A nanobody against a plant gamma-soluble NSF attachment protein

The surface this nanobody covers is almost entirely helical. A strip rich in acidic side chains runs along it, with a patch of aromatic and aliphatic residues to one side and a few basic residues at the margins. It belongs to the gamma-soluble NSF attachment protein of a flowering plant (Mesangiospermae). All structures and effects described here are predictions from a structural model, plausible but unverified by experiment.

Target sequence: MPDHQIAAMEPDPIAVGASSSPARASELYRECGRPQPASDALAKGASALEEKSPEEAIKMYDEACSVLEEDGKEQMAFDLYHAAAALYIKMVKYSDAGALFLRLGSAADKCNAINSQCKAYLSAIIIYLYTHDF

Starting nanobody: QVQLVESGGGLVQAGGSLRLSCAASGFIDSIRSMRWYRQAPGKEREWVAAIRLDGGYTYYADSVKGRFTISRDNAKNTVYLQMNSLKPEDTAVYYCNVLGSIFLPGRADYWGQGTQVTVSA

The two are predicted to dock like this:
């Protein structure tokens, strides 16, 4: 069997260590050529950081998205856009949330994901109207 | 601002090889990865390959695995796409794209103007 298949048949020590360091777990998954678990580890770490360290959570969501987009899996990253935009809204950073929805609309356009594109642009418009009224 | 200049396209027979270059200039400190996309006439733009600038991780679309190799020269801020065993289906305009921070202020998502690759039967 190829060496990387042998490693995949063993208990997954990366998953065991993910709770202590999502960034390190993500790095190890990427070294093993497993970008989707790498992104998942980062996203779970980001979710856990939202309340106590929201700026760090945004950075971790950003890396999770980058891992998927680097692998050409842009549509799989849409949920990360939504999570980060929702967090910006909780932080009262409406301009940043709006910009994220515009970027999501652009990413959805590249994938012909019409429903996601329309929803993203509508969300950006709603944010603009809300902030413009202030 | 980031500026991207692609080069190395041309006409080649099936089974041949080409090497594309993408040189980046401007505010390049925030660039996380450099990617290649292609678009054939009448088709959607599709992702081809990517390289992460820290660590050098590489990624390929299934349609090009084993035939294309992405690499970098950090001293020149240049990424290369070595395309071997070219097929008529690889005919497209090839675009370089940089990906920086997506969710943080100052996102860098810039595109080059593209370089034509034509593979004759």

Residues are numbered sequentially along each chain, without an antibody numbering scheme. The target's acidic strip comprises D62, E63, E69, E70, D71 and E74, and the binder initially meets it with R32, S33 and R35 of CDR1, R52 of CDR2 and nearby aromatic residues. CDR3 reaches the nonpolar patch around the target's Y81, A84 and L100. Each round mutates the reference, the best design up to that point, which is at first the starting nanobody.

Round 1. L99V, in CDR3, is predicted to be strongly unfavorable for binding. The binder's L99 only grazes the target's E69, yet with valine the model cannot place the binder reliably. So slight a contact does not explain the loss. Valine is shorter and branches next to the backbone, which may disturb the base of the loop. The reference stands.

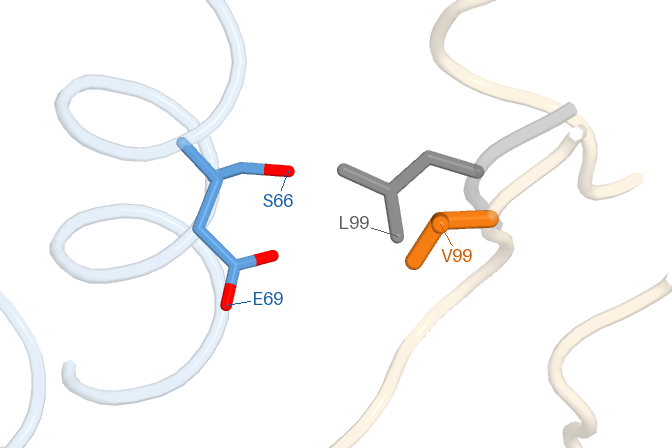
L99V near the target's S66 and E69, with the old side chain in gray, the new one in orange and target residues in blue. Dashes in these pictures mark polar contacts in a single prediction; a bond that most other predictions lack is treated as absent in the text.

Round 2. In silico, the affinity of the CDR1 variant R32H falls far below that of the reference. The binder's R32 forms salt bridges with the target's D62 and E63 and rests against S66, whereas the variant has no dependable binding position. Histidine is shorter and mostly uncharged at neutral pH, so it probably cannot serve these carboxylates. Arginine stays.

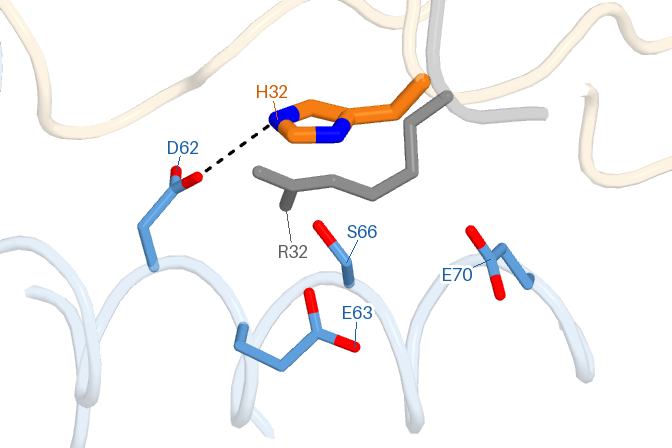
R32H beside the target's D62, E63, S66 and E70.

Round 3. With F103L in CDR3, the binder is expected to outperform the reference by a wide margin. The phenylalanine lies among the target's Y61, D62, C65, L80, Y81, A84 and L100. Leucine keeps all of these except L80 and preserves the backbone hydrogen bonds to D62 and Y88. Nearby, the binder's L99, I102 and L104 gain contacts with the target's S66, E69 and I58, respectively. A smaller, more flexible hydrophobic side chain may let the whole loop seat better. This variant becomes the reference.

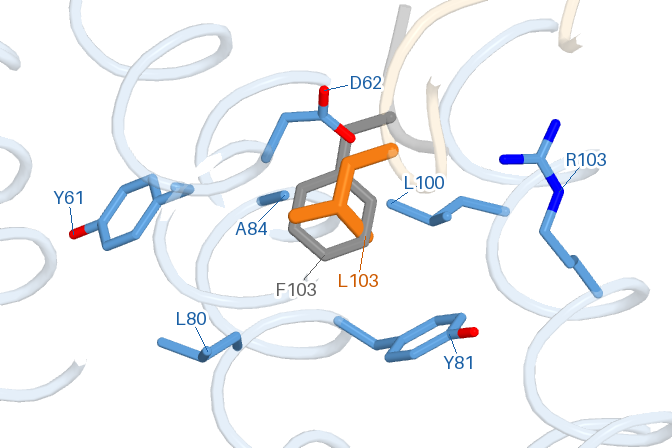
F103L among the target's Y61, D62, L80, Y81, A84, L100 and R103.

Round 4. G100F, L104V and A108G, all in CDR3, together give a stronger predicted binder than the reference. The binder's G100 makes no lasting contact, while F100 hydrogen bonds through its backbone to the target's R103. V104 gives up the leucine's contacts with the target's I58, K59 and D62, and position 108 stays clear of the target throughout. The binder's S101 also gains a hydrogen bond to the target's D62, although R32 and R52 lose hydrogen bonds. The loop appears to settle differently, but no single mutation can be credited. All three are carried forward.

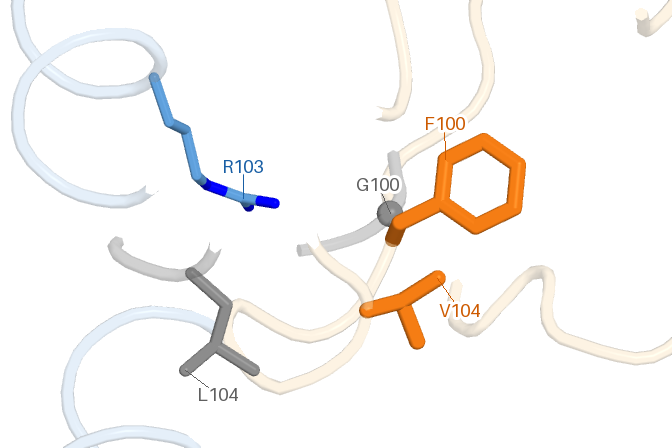
L104V and G100F with the target's R103, the old binder overlaid on the new pose.

Round 5. Introducing Y57F in CDR2 with S101L and I102K in CDR3 sharply decreases predicted affinity. In the reference, Y57 leans on the target's R30, the S101 side chain hydrogen bonds to the target's D62, and I102 nestles against the target's D62, Y81, L100 and R103. The variant cannot be docked with confidence. Losing the serine hydroxyl could be responsible, as could placing a lysine in a partly nonpolar site beside an arginine. The set is discarded.

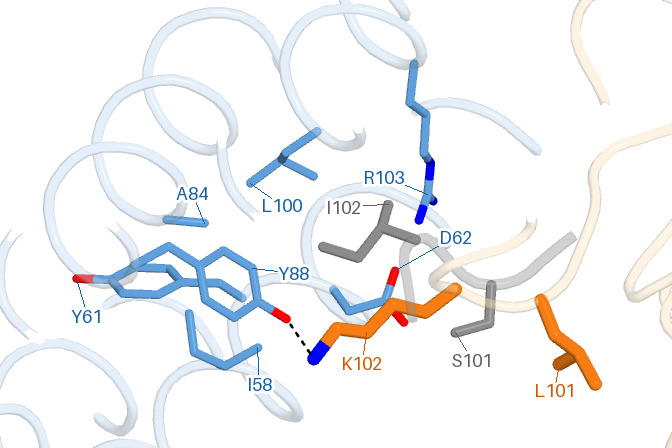
I102K and S101L with the target's I58, Y61, D62, A84, Y88, L100 and R103.

Round 6. The CDR3 combination L99G, S101N and I102V has a strongly unfavorable computed effect. No reliable complex emerges, so the new contacts are unknown. Glycine removes the side chain that touches the target's E69, asparagine changes the reach of the hydrogen bond donor facing D62, and valine offers less surface to the nonpolar patch. Any of these could contribute, and none is kept.

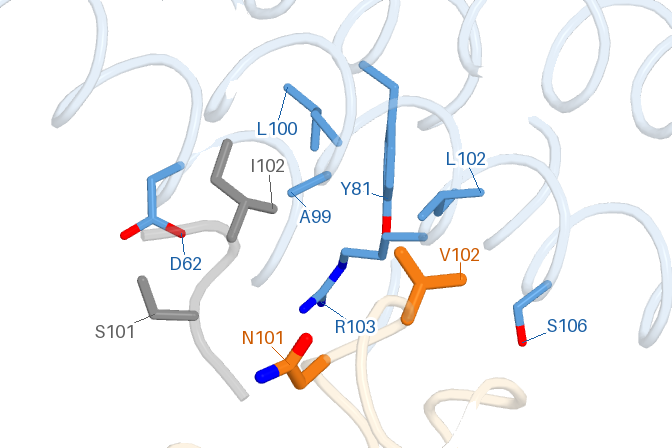
I102V and S101N overlaid on the reference pose, near the target's D62, Y81, L100 and R103.

Round 7. Modelled affinity declines steeply when CDR1 carries R32Q, S33G and R35V. The original residues all engage the target's acidic strip: R32 pairs with D62, S33 hydrogen bonds to E70, and R35 holds both the E74 side chain and the E69 backbone. The variant's placement is uncertain. Removing positive charge and hydrogen bond donors from opposite so many carboxylates is the likely cause. The reference is unchanged.

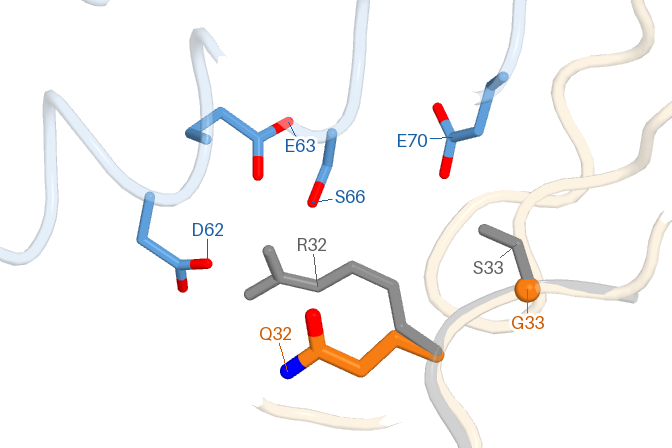
R32Q and S33G overlaid on the reference pose, with the target's D62, E63, S66 and E70.

Round 8. With D29S in CDR1, the binder is predicted to perform much like the reference. Neither aspartate nor serine makes a persistent contact with the target. Removing a negative charge might seem helpful against an acidic surface, but this one is probably too remote to matter. The mutation is not adopted in this round.

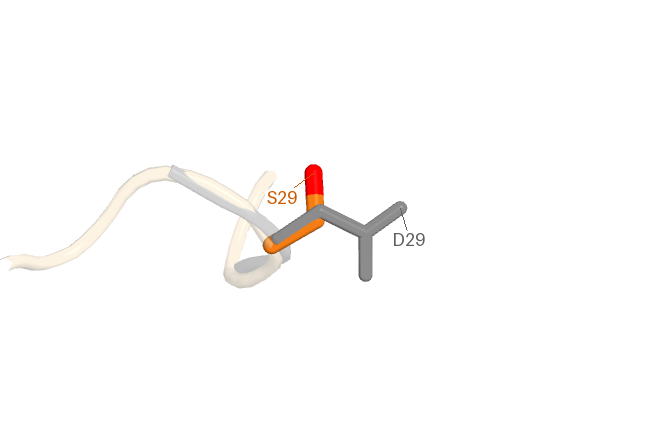
D29S, with no target residue close enough to be drawn.

Round 9. The variant combining R52H in CDR2 with S101Y and L103Q in CDR3 is modelled as by far the weaker binder. In the reference, R52 forms salt bridges with the target's E63 and E70, while S101 and L103 both contact the target's D62. The model finds no convincing arrangement for the variant. It loses a charge, crowds a small polar site with a ring and makes a hydrophobic residue polar, and these effects cannot be separated. The reference stands.

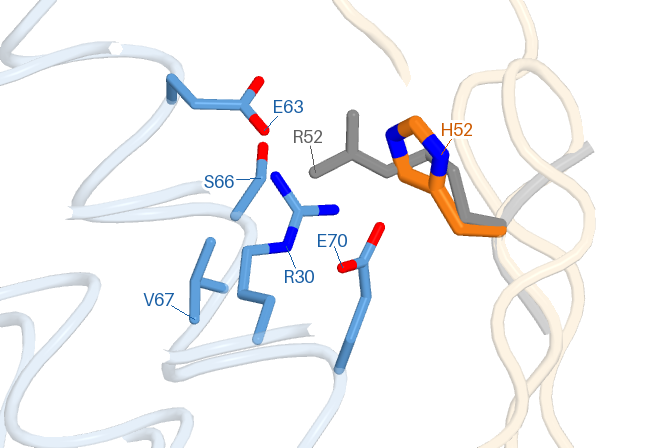
R52H overlaid on the reference pose, among the target's R30, E63, S66, V67 and E70.

Round 10. Introducing R32G into CDR1 greatly decreases predicted affinity. The arginine's salt bridge to the target's D62 and hydrogen bond to S66 give way to a glancing contact with E70. The binder's S33, R52 and Y57 also lose their links to the target's E70, E63 and R30, respectively. Taken with round 2, this suggests that a long cationic side chain here steadies the neighboring contacts too. R32 is retained.

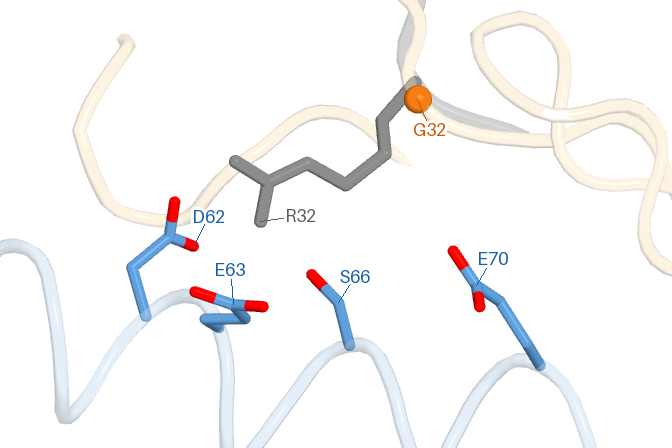
R32G with the target's D62, E63, S66 and E70.

Round 11. R52V and Y59L in CDR2, with L99Q in CDR3, are computed to be strongly unfavorable. V52 still touches the target's E70 but forms no salt bridges, and L59 loses the tyrosine's hydrogen bond to E70 and its contact with P35. The binder's S33 lets go of E70 as well. Q99 adds hydrogen bonds to the target's E69 and K110, and framework R45 gains a salt bridge with the target's D109. These gains apparently cannot offset the weakened network around E70, and the set is dropped.

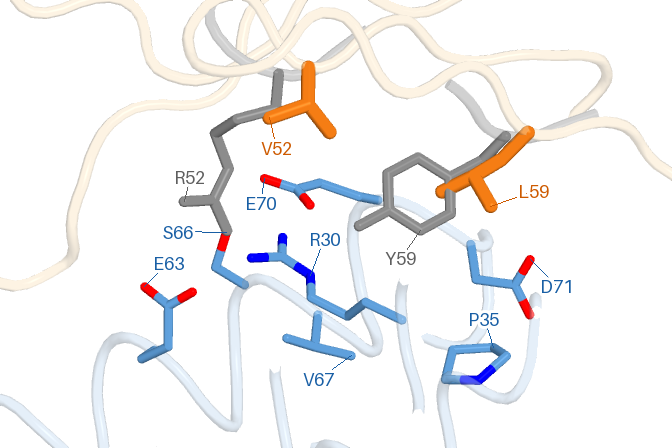
Y59L and R52V with the target's R30, P35, E63, S66, V67, E70 and D71.

Round 12. In silico, I28T and D29S in CDR1, with R107P in CDR3, improve affinity over the reference. Positions 28 and 29 have no stable target contact before or after. The binder's R107 has none either, while P107 brushes the target's R103, S106 and K110. The binder's W47 and I102 gain contacts with the target's E70 and C65. Proline may stiffen the loop, and it removes a positive charge near basic target residues. D29S alone was neutral in round 8, which points toward the other mutations without isolating either. This variant becomes the reference.

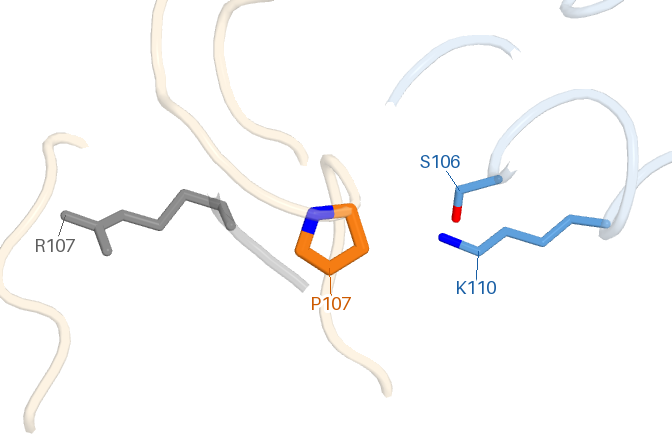
R107P near the target's S106 and K110, the old binder overlaid on the new pose.

Round 13. With S33F in CDR1, A50N in CDR2 and G106L in CDR3, the binder is expected to underperform the reference badly. F33 trades a hydrogen bond to the target's E70 for contact with S66, E69 and E70. N50 bonds to the backbone of E69 and E70, where alanine simply rests against E70, and L106 reaches the target's A99, where glycine skims R103. Meanwhile the binder's R35, Y37 and W47 lose interactions with the target's E69, E74 and E70, respectively. The added bulk may displace established contacts. None of these mutations is kept.

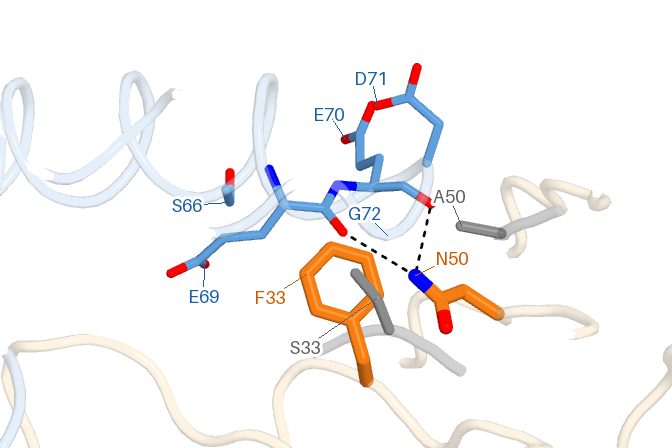
S33F and A50N with the target's S66, E69, E70, D71 and G72.

Round 14. The CDR1 variant R35H is a much weaker predicted binder than the reference. Arginine spans the target's E69 backbone and E74 carboxylate, whereas histidine holds neither. The binder shifts, and its S33 and W47 lose the target's E70 while Y37 loses E74. Both the length and the charge of arginine appear necessary to fix this end of the interface. R35 stays.

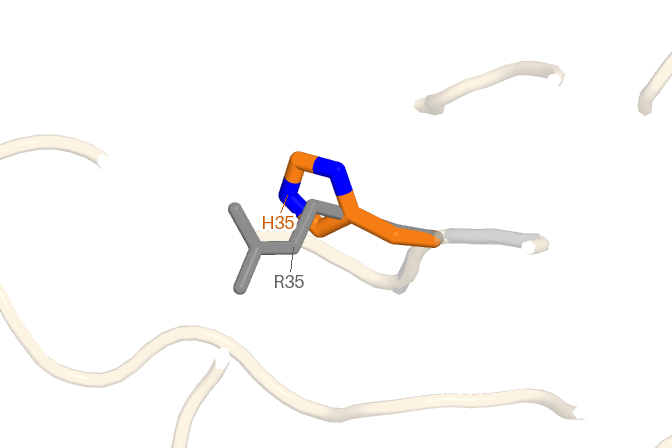
R35H with the old binder overlaid on the new pose and no target residue close enough to be drawn.

Round 15. Introducing R52Y in CDR2 with F100A and I102M in CDR3 lowers predicted affinity drastically, leaving no trustworthy model of the complex. Tyrosine cannot reproduce the salt bridges of R52 to the target's E63 and E70. Alanine could still make the backbone hydrogen bond of F100 but may shape the loop differently, and methionine may fit the nonpolar patch less well than isoleucine. The cause is unresolved, and the reference stands.

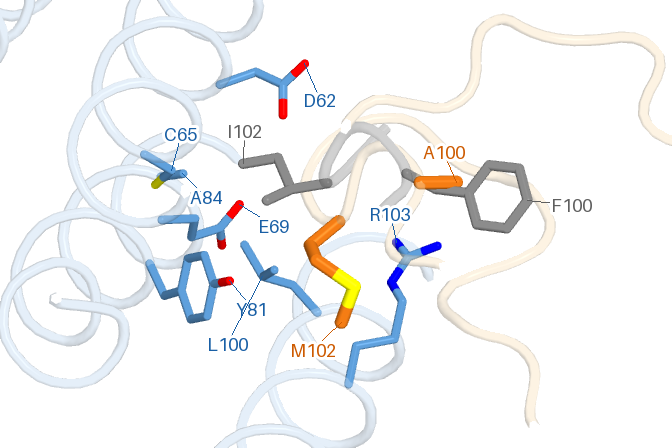
I102M and F100A with the target's D62, C65, E69, Y81, A84, L100 and R103.

The best design overall is that of round 12, which carries I28T, D29S, G100F, F103L, L104V, R107P and A108G. Its interface is modelled with confidence, and it is predicted to bind far better than the starting nanobody.

Final nanobody: QVQLVESGGGLVQAGGSLRLSCAASGFTSSIRSMRWYRQAPGKEREWVAAIRLDGGYTYYADSVKGRFTISRDNAKNTVYLQMNSLKPEDTAVYYCNVLFSILVPGPGDYWGQGTQVTVSA

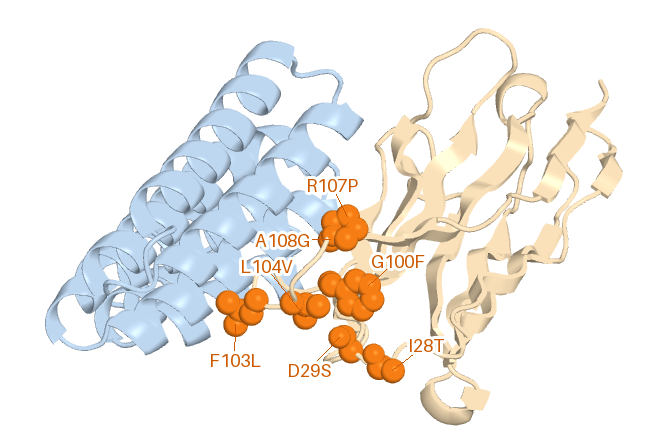
The final complex, with the target in pale blue, the binder in pale orange and side chains that differ from the start as orange spheres.

Against this target, the predictions favor long, positively charged side chains along the acidic strip: binder R32 facing D62, R35 facing E69 and E74, and R52 facing E63 and E70. The evidence is direct for R32 and R35, while R52 was changed only in combinations. Around them, the favored designs keep small residues at binder positions 33 and 50 and hydrogen bond donors at S33, Y37 and Y59, which address the target's E70 and E74.

In CDR3, the predictions favor leucine over valine at 99, a small hydroxyl at 101 for the target's D62, and aliphatic residues at 102 and 103. Leucine at 103 is the one gain traced to a single mutation, although in the final model I102 is the residue that covers the target's C65, Y81 and L100. F100 and P107 belong to favorable combinations, and position 29 appears tolerant. The changes to avoid are shortening or neutralizing the interface arginines and, on less direct evidence, crowding the target's E70 or putting polar side chains at binder positions 102 and 103.